Designing a minibinder against Immunity protein 30 domain-containing protein

The target is Immunity protein 30 domain-containing protein, from Bacteroidales.

Target sequence: MNTNEIISKINNANLQSQEDLQKVESDLIIQDNTLIEPLFKLLERFPFFNFGNPGNIVRYLERFANEVYVPLLYDSVRREPTEYNVWMVNRYLNTLDNTEKAEGIMILEEALQKDIDEGVKEWINDFLEEQKDE

Starting binder, the first baseline: QRLSRAEENLDEYIEVFKEIEPEFRGRELTEEFFEEFKKAVNRKLRKKGYMSLNYEEVLELYEEVKALQ

Computed backbone of the complex, before any changes:
Amino acid sequence: MNTNEIISKINNANLQSQEDLQKVESDLIIQDNTLIEPLFKLLERFPFFNFGNPGNIVRYLERFANEVYVPLLYDSVRREPTEYNVWMVNRYLNTLDNTEKAEGIMILEEALQKDIDEGVKEWINDFLEEQKDE
Amino acid sequence: QRLSRAEENLDEYIEVFKEIEPEFRGRELTEEFFEEFKKAVNRKLRKKGYMSLNYEEVLELYEEVKALQ
């Protein structure tokens, strides 16, 4: 299956079971930058689906170099804050010196201003509290 | 099924529950109790690098841990 076919499969995926997720995950063999945005949009389309802890989608995305990964992660949160993408921001912030955290903190603060799930808001507030205590 | 998000690391989640539970002994099992318990558990889970639990997951795991005792 070529990259364009994999992208189409991701974009058209309807996740109703873990078997549906496994079909998408089976194509994630080679690191390909063009899959990053489609996978973030998959997380956004199914904000309450169980992708794992962190799961293979998150692991795949986090293997990319930060200069490619982080801008697209922040774009994802700006589009639609979810449990997974805000948690991924926090995981990234934990790798940074405090002097480098300003943009990620701003992304989370902007997400709080949106009309989003109350559980996601709770997580964002918890993350911000922890990052400020460091 | 409900605990599937914790499944990969279930032993670690159970350990966190066992570490936190003594701080809450003698408390009435109300919604307020489970919200406070959730916050305490989630704080420790985050320090360990694990995904936080929602309210329903906390209830389910709490029942499972109590059944093991």
């Amino acid at each position: 299956m070529n990259t364009n076919e994999i992208i189409s499969k991701i974009n058209n995926a309807n996740l109703q079971s873990q078997e549906d997720l496994q079909k998408v995950e089976s194509d994630l063999i080679i690191q390909d930058n063009t899959l990053i945005e489609p996978l973030f949009k998959l997380l956004e389309r199914f904000p309450f689906f169980n992708f794992g802890n962190p799961g293979n989608i998150v692991r795949y995305l986090e293997r990319f170099a930060n200069e490619v990964y982080v801008p697209l992660l922040y774009d994802s949160v700006r589009r639609e804050p979810t449990e997974y993408n805000v948690w991924m921001v926090n995981r990234y912030l934990n790798t940074l010196d405090n002097t480098e955290k300003a943009e990620g903190i701003m992304i989370l603060e902007e997400a709080l201003q949106k009309d989003i799930d109350e559980g996601v808001k709770e997580w964002i507030n918890d993350f911000l509290e922890e990052q400020k205590d460091e | 099924q409900r605990l599937s998000r914790a499944e990969e690391n279930l032993d670690e989640y159970i350990e966190v529950f066992k570490e936190i539970e003594p701080e809450f002994r003698g408390r009435e099992l109300t919604e307020e109790f489970f919200e406070e318990f959730k916050k305490a558990v989630n704080r420790k889970l985050r320090k360990k690098g694990y995904m936080s639990l929602n309210y329903e997951e906390v209830l389910e795991l709490y029942e499972e841990v109590k059944a093991l005792q």

Nothing here has been measured; all structures and effects on binding are a model's predictions.

Binder R5 touches target N50 and N53 and forms a salt bridge with E83, while binder M51 lies against target Y84, W87 and W123. What does R5D+M51E do?

Prediction: Predicted affinity is far lower, and the baseline stays. No reliable binding pose emerges. A charge against three aromatic rings is probably costly, but the two mutations are not separated.

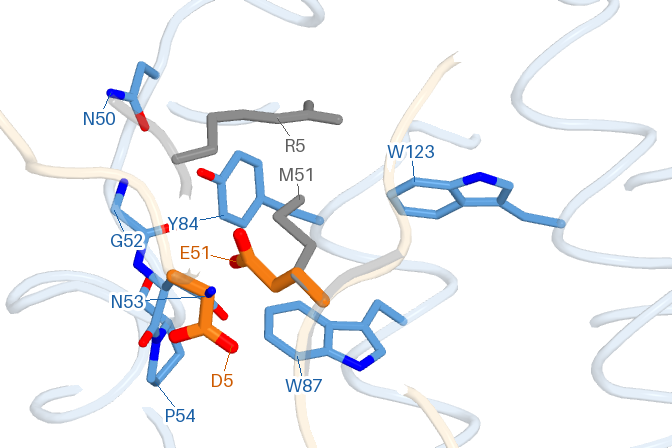
R5D+M51E laid onto the earlier pose, with old side chains gray, new ones orange, and target residues including N50, Y84, W87 and W123 blue. Throughout, dashed lines are the polar contacts of just the one model drawn; the discussion ignores those that don't recur across predictions.

In the binder's loop, S52 rests against target W123. How does S52P fare?

Prediction: It is predicted to stabilize the complex and becomes the baseline. Proline contacts target W87, W123 and F127, and the pose shifts, trading some hydrogen bonds for new polar contacts. Its nonpolar ring likely suits this aromatic patch and may stiffen the loop.

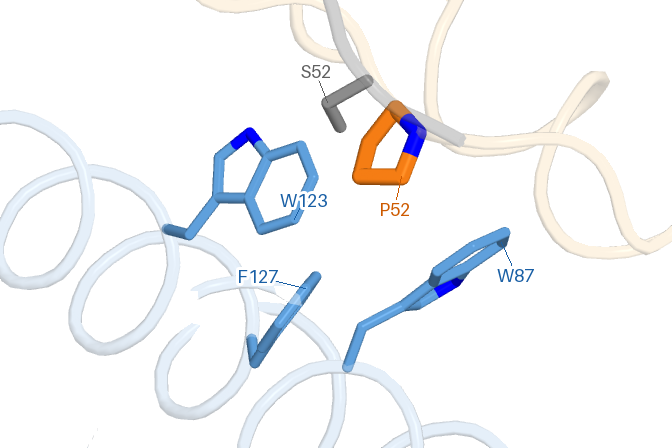
S52P with target W87, W123 and F127.

Nearby, binder Y50 only grazes target N53 and W87. What follows from Y50H?

Prediction: Predicted affinity is about the same, so tyrosine stays. A backbone hydrogen bond forms with target W87, but the shifted pose loses salt bridges to target D126 and E129. Gains and losses may cancel.

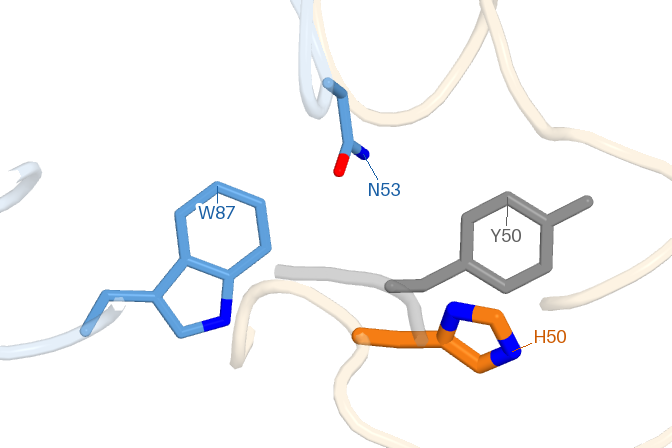
Y50H with target N53 and W87.

R2, in the binder's first helix, pairs with target E83 and D117, and binder P52 sits on the aromatic patch. What about R2N+P52M?

Prediction: The pair is predicted to destabilize the complex and is dropped. Asparagine touches target N50 instead of forming salt bridges, and methionine reaches target D126 but leaves W87 as the pose shifts. Either loss could matter.

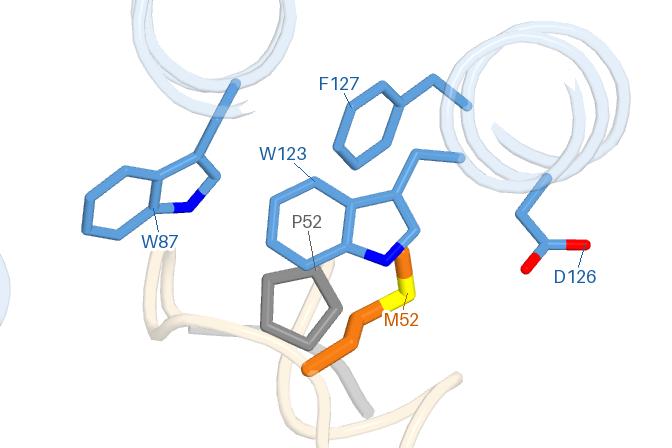
P52M with target W87, W123, D126 and F127.

In the same helix, binder R5 now contacts target N50 and Y84 and pairs with E83. How does R5Y compare?

Prediction: There is little change in predicted affinity, and R5 remains. Tyrosine only brushes target N50 and N53, suggesting that the arginine's salt bridge contributes little overall.

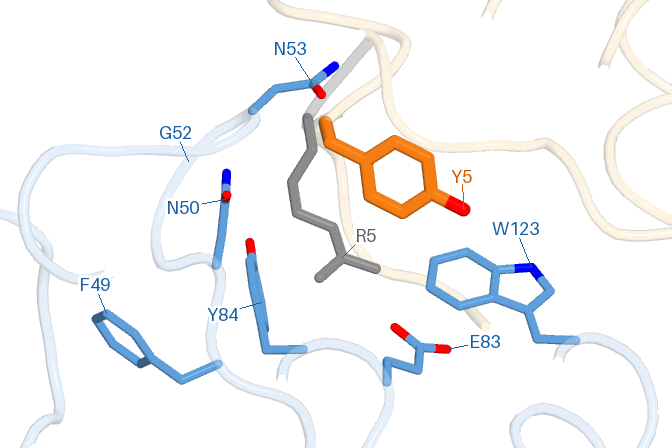
R5Y with target N50, N53, E83 and Y84.

Binder loop residue N54 makes faint contact with target E122 and W123. What happens with N54S?

Prediction: Predicted affinity is lower, so the baseline holds. Serine has no lasting target contact, and binder K38 loses its salt bridges to target E122 and D126. The shorter side chain may leave this end of the loop poorly supported.

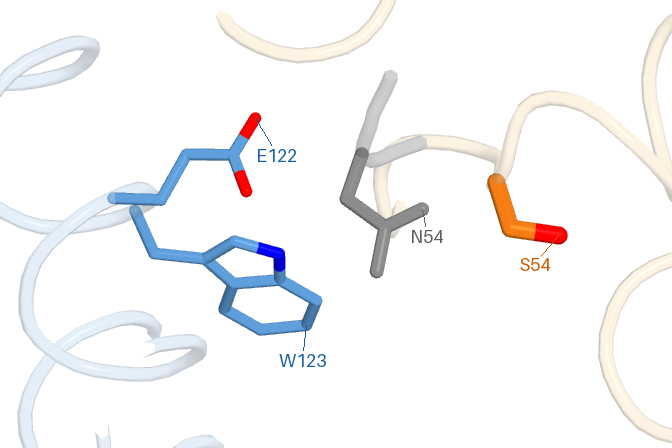
N54S with target E122 and W123.

Starting from that same light contact with target E122 and W123, what does N54L do?

Prediction: This variant has higher predicted affinity and is the new baseline. Leucine nestles against target G119, E122 and W123, and binder P52 gains a backbone hydrogen bond to target W123. A sizeable nonpolar side chain apparently fits a surface that asparagine and serine leave mostly uncovered.

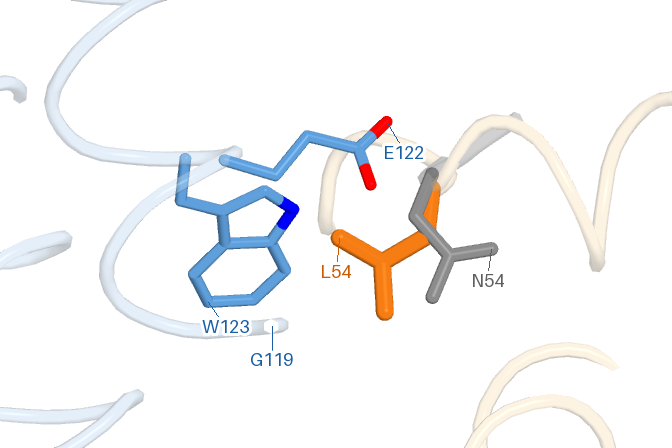
N54L with target G119, E122 and W123.

Binder N9, in the first helix, hydrogen bonds to target N53, while binder Y50 skims target N53 and W87. What is the effect of N9D+Y50G?

Prediction: These mutations are predicted to destabilize the complex and are discarded. Both positions keep their contacts, although binder R46 loses a salt bridge to target E134. The local contacts do not explain the result.

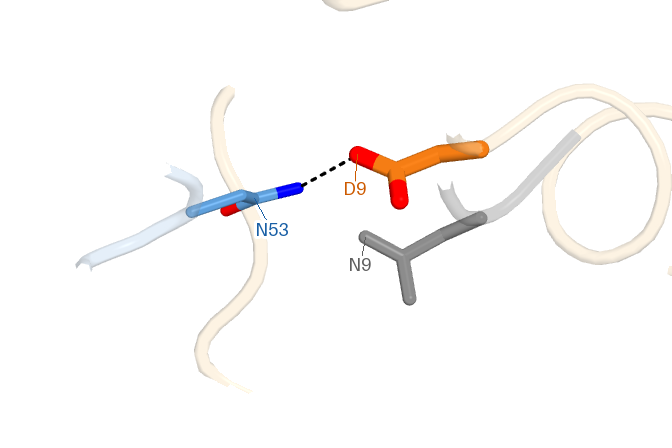
N9D with target N53.

Binder R5 still touches target N50 and Y84 and pairs with E83. What if R5E reverses its charge?

Prediction: Predicted affinity hardly moves, and the baseline stays. Glutamate keeps only a slight touch on target N50. Since an acid is tolerated here, M51E looks the likelier cause of the earlier R5D+M51E result.

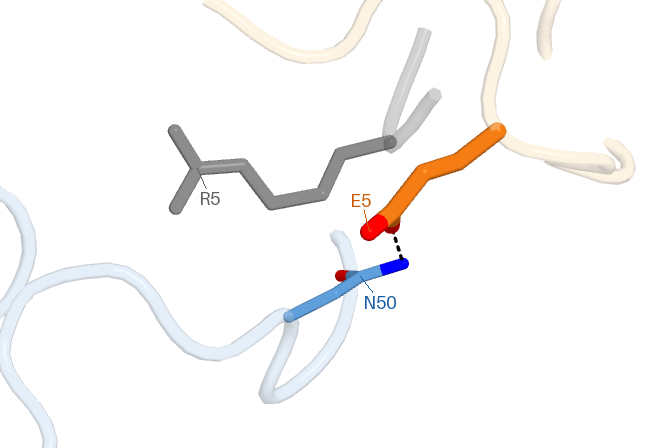
R5E with target N50, the old binder laid onto the new pose.

Binder S4, in the first helix, has no regular partner, and binder Y55, in the third, makes a backbone hydrogen bond to target E122. How does S4H+Y55K fare?

Prediction: Predicted affinity is similar, and neither mutation is kept. Histidine meets target N50 as binder R5 leaves it. Lysine preserves the bond to target E122, as is reasonable for a contact made through the backbone.

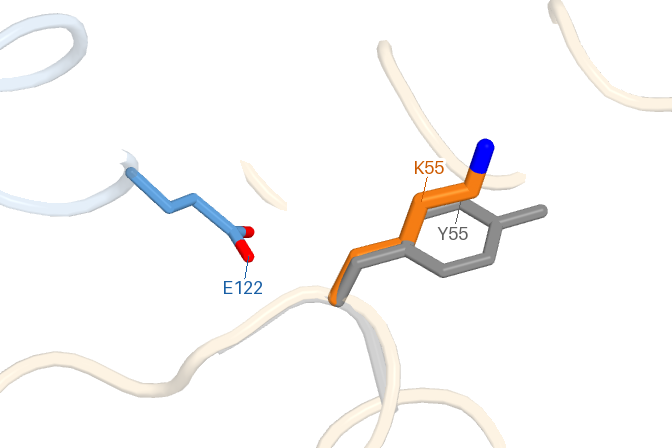
Y55K with target E122.

Binder Y50 remains in marginal contact with target N53 and W87. What does the larger ring of Y50W do?

Prediction: It leaves predicted affinity essentially unchanged and is not adopted. Tryptophan touches the same residues just as lightly, so the extra bulk seems to find nothing to grip.

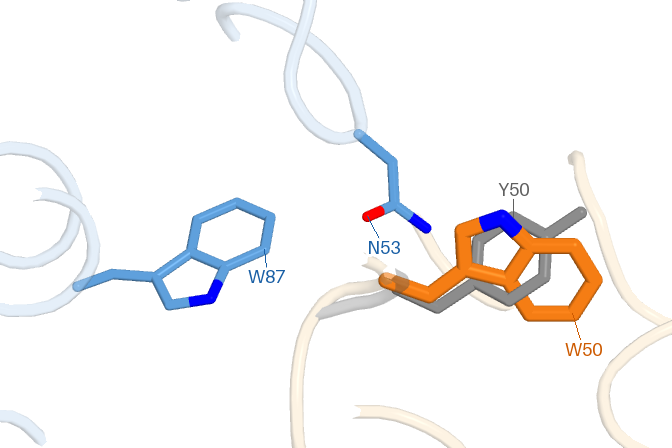
Y50W with target N53 and W87.

Binder R5 contacts target N50, E83 and Y84, and binder P52 contacts target W87, W123 and F127. What comes of R5L+P52M?

Prediction: The variant is predicted to destabilize the complex greatly and is set aside. Leucine lies against target N50 and G52. Methionine keeps target F127 and the backbone bond to W123, but stops packing against either tryptophan. Position 5 tolerates other mutations, so suspicion falls on losing proline, though P52M is not tested alone.

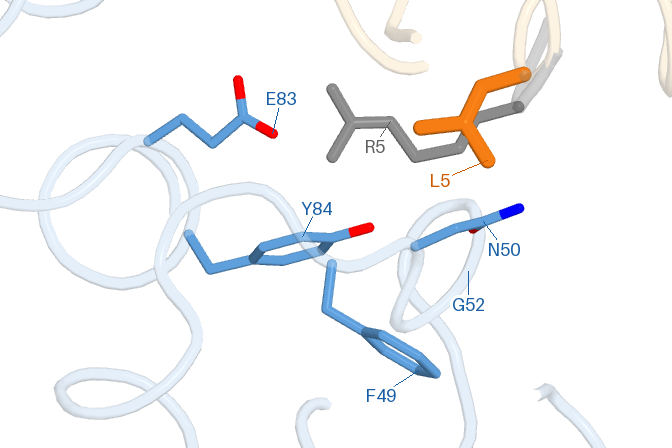
R5L with target N50, G52, E83 and Y84.

E8, in the binder's first helix, has no persistent target contact in this baseline. What does E8A do?

Prediction: Predicted affinity stays level, and E8 is retained. Alanine finds no partner either, consistent with a side chain that contributes little.

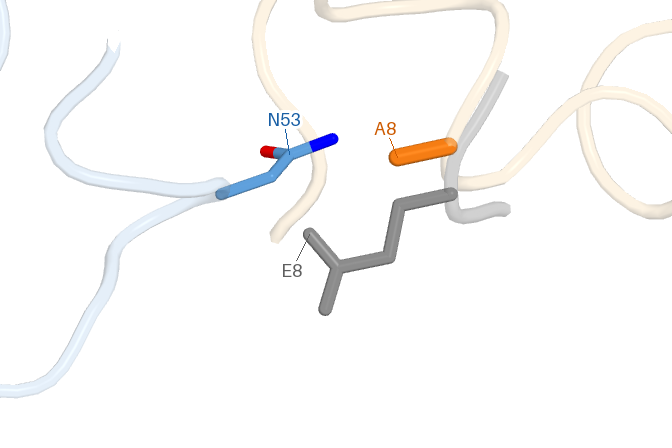
E8A with target N53.

Binder R2 pairs with target E83 and D117, while binder loop residue L53 grazes target W123. How does R2K+L53W compare?

Prediction: Predicted affinity is much lower, and the baseline stands. Lysine keeps the charge but loses the salt bridges, tryptophan adds no real packing, and binder P52 loses its backbone bond to target W123. Lysine's shorter reach or a loop disturbed by the large ring could be responsible.

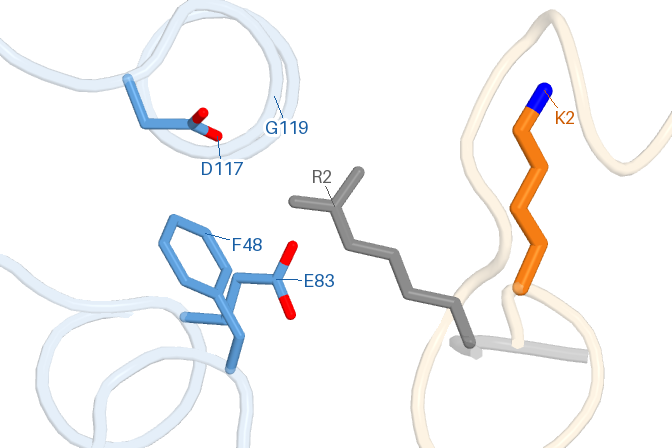
R2K with target F48, E83, D117 and G119.

K38, in the binder's second helix, forms salt bridges with target E122 and D126. What happens with K38Y?

Prediction: This single mutation is predicted to destabilize the complex severely, so K38 stays. Tyrosine touches and hydrogen bonds to target D126, but the salt bridges vanish, as do hydrogen bonds from binder N9 and P52. A neutral ring seems a poor substitute for a positive charge between two acids.

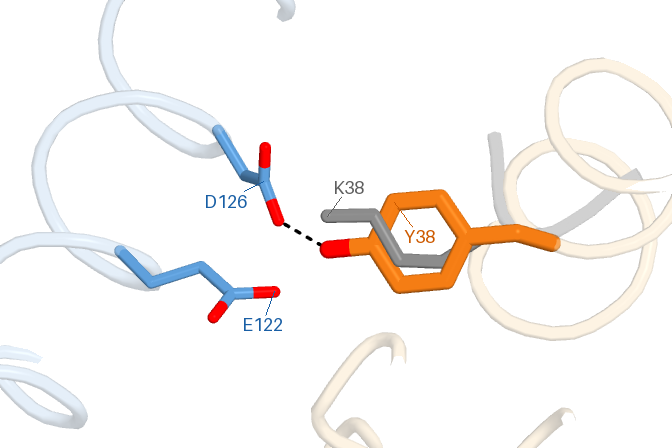
K38Y with target E122 and D126.

Binder M51 covers target Y84, W87 and W123, and binder L54 covers target G119, E122 and W123. What does M51A+L54S do?

Prediction: The variant has lower predicted affinity and is rejected. Alanine keeps both tryptophans and a backbone bond to target N53 but loses target Y84, while serine only brushes target E122. Reduced nonpolar contact is the likely cost, with each mutation's share unknown.

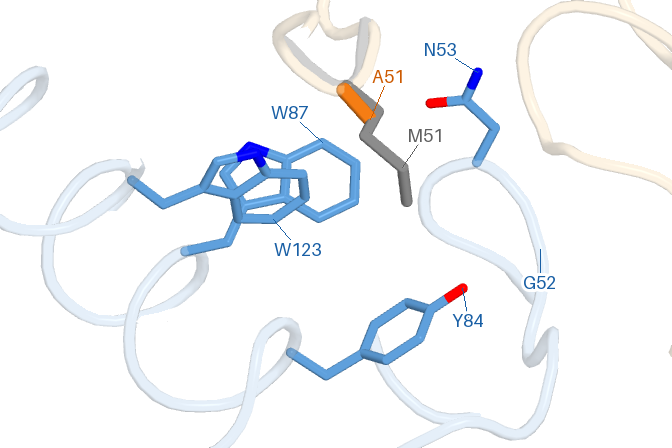
M51A with target N53, Y84, W87 and W123.

Binder R46, in the second helix, touches target N94 and pairs with E130 and E134. Binder E56, in the third, has no stable contact. What about R46Y+E56K?

Prediction: The pair is predicted to stabilize the complex and becomes the baseline. Tyrosine lies against target F127 and E130, and binder R43 takes over the salt bridge to target E130. K56 has no stable contact but may suit the acidic target from a distance. Packing, charge or both could explain the gain.

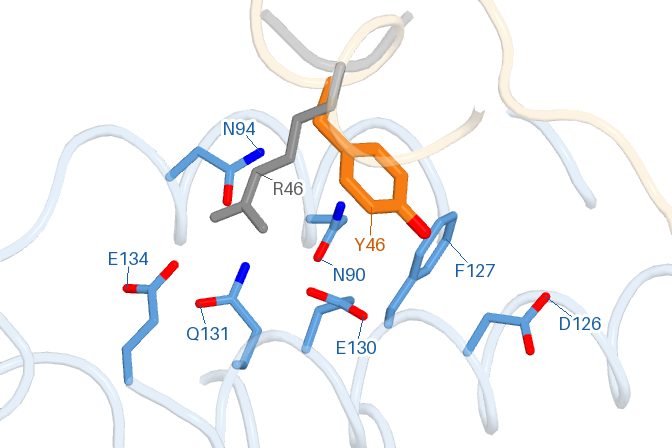
R46Y with target N94, F127, E130 and E134.

The best design overall carries R46Y+S52P+N54L+E56K, and its predicted affinity is far higher than the starting binder's, with a confidently modelled interface.

Final sequence: QRLSRAEENLDEYIEVFKEIEPEFRGRELTEEFFEEFKKAVNRKLYKKGYMPLLYKEVLELYEEVKALQ

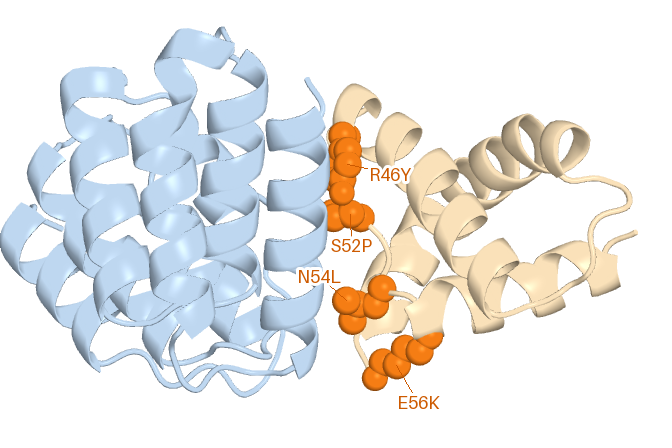
The whole final complex, with the target pale blue, the binder pale orange, and side chains that differ from the start as orange spheres.

The predictions favor a binder loop that lays nonpolar side chains across target Y84, W87, W123 and F127. Binder M51, P52 and L54 do this work, with a long flexible chain at 51, a compact ring at 52 and a branched chain at 54 that also covers target G119 and E122. Backbone hydrogen bonds to target N53, R91, E122 and W123 surround this packing.

Along the binder's second helix, they favor positive charges facing the target's acids: above all K38 between target E122 and D126, with K39 at target E129 and R43 at target E130. Binder Y46, against target F127, is favored in combination with K56. In the first helix, binder N9 and Y13 hydrogen bond to target N53, and binder R2 is safest kept, since both paired variants replacing it have lower predicted affinity.

Binder positions 5, 8 and 50 tolerate the single mutations tried, without gain. The predictions argue against trading the charge at 38 for tyrosine and against serine at 54. Less certainly, because the evidence comes from paired mutations, they also disfavor an acid or a very small residue at 51, methionine at 52 and tryptophan at 53.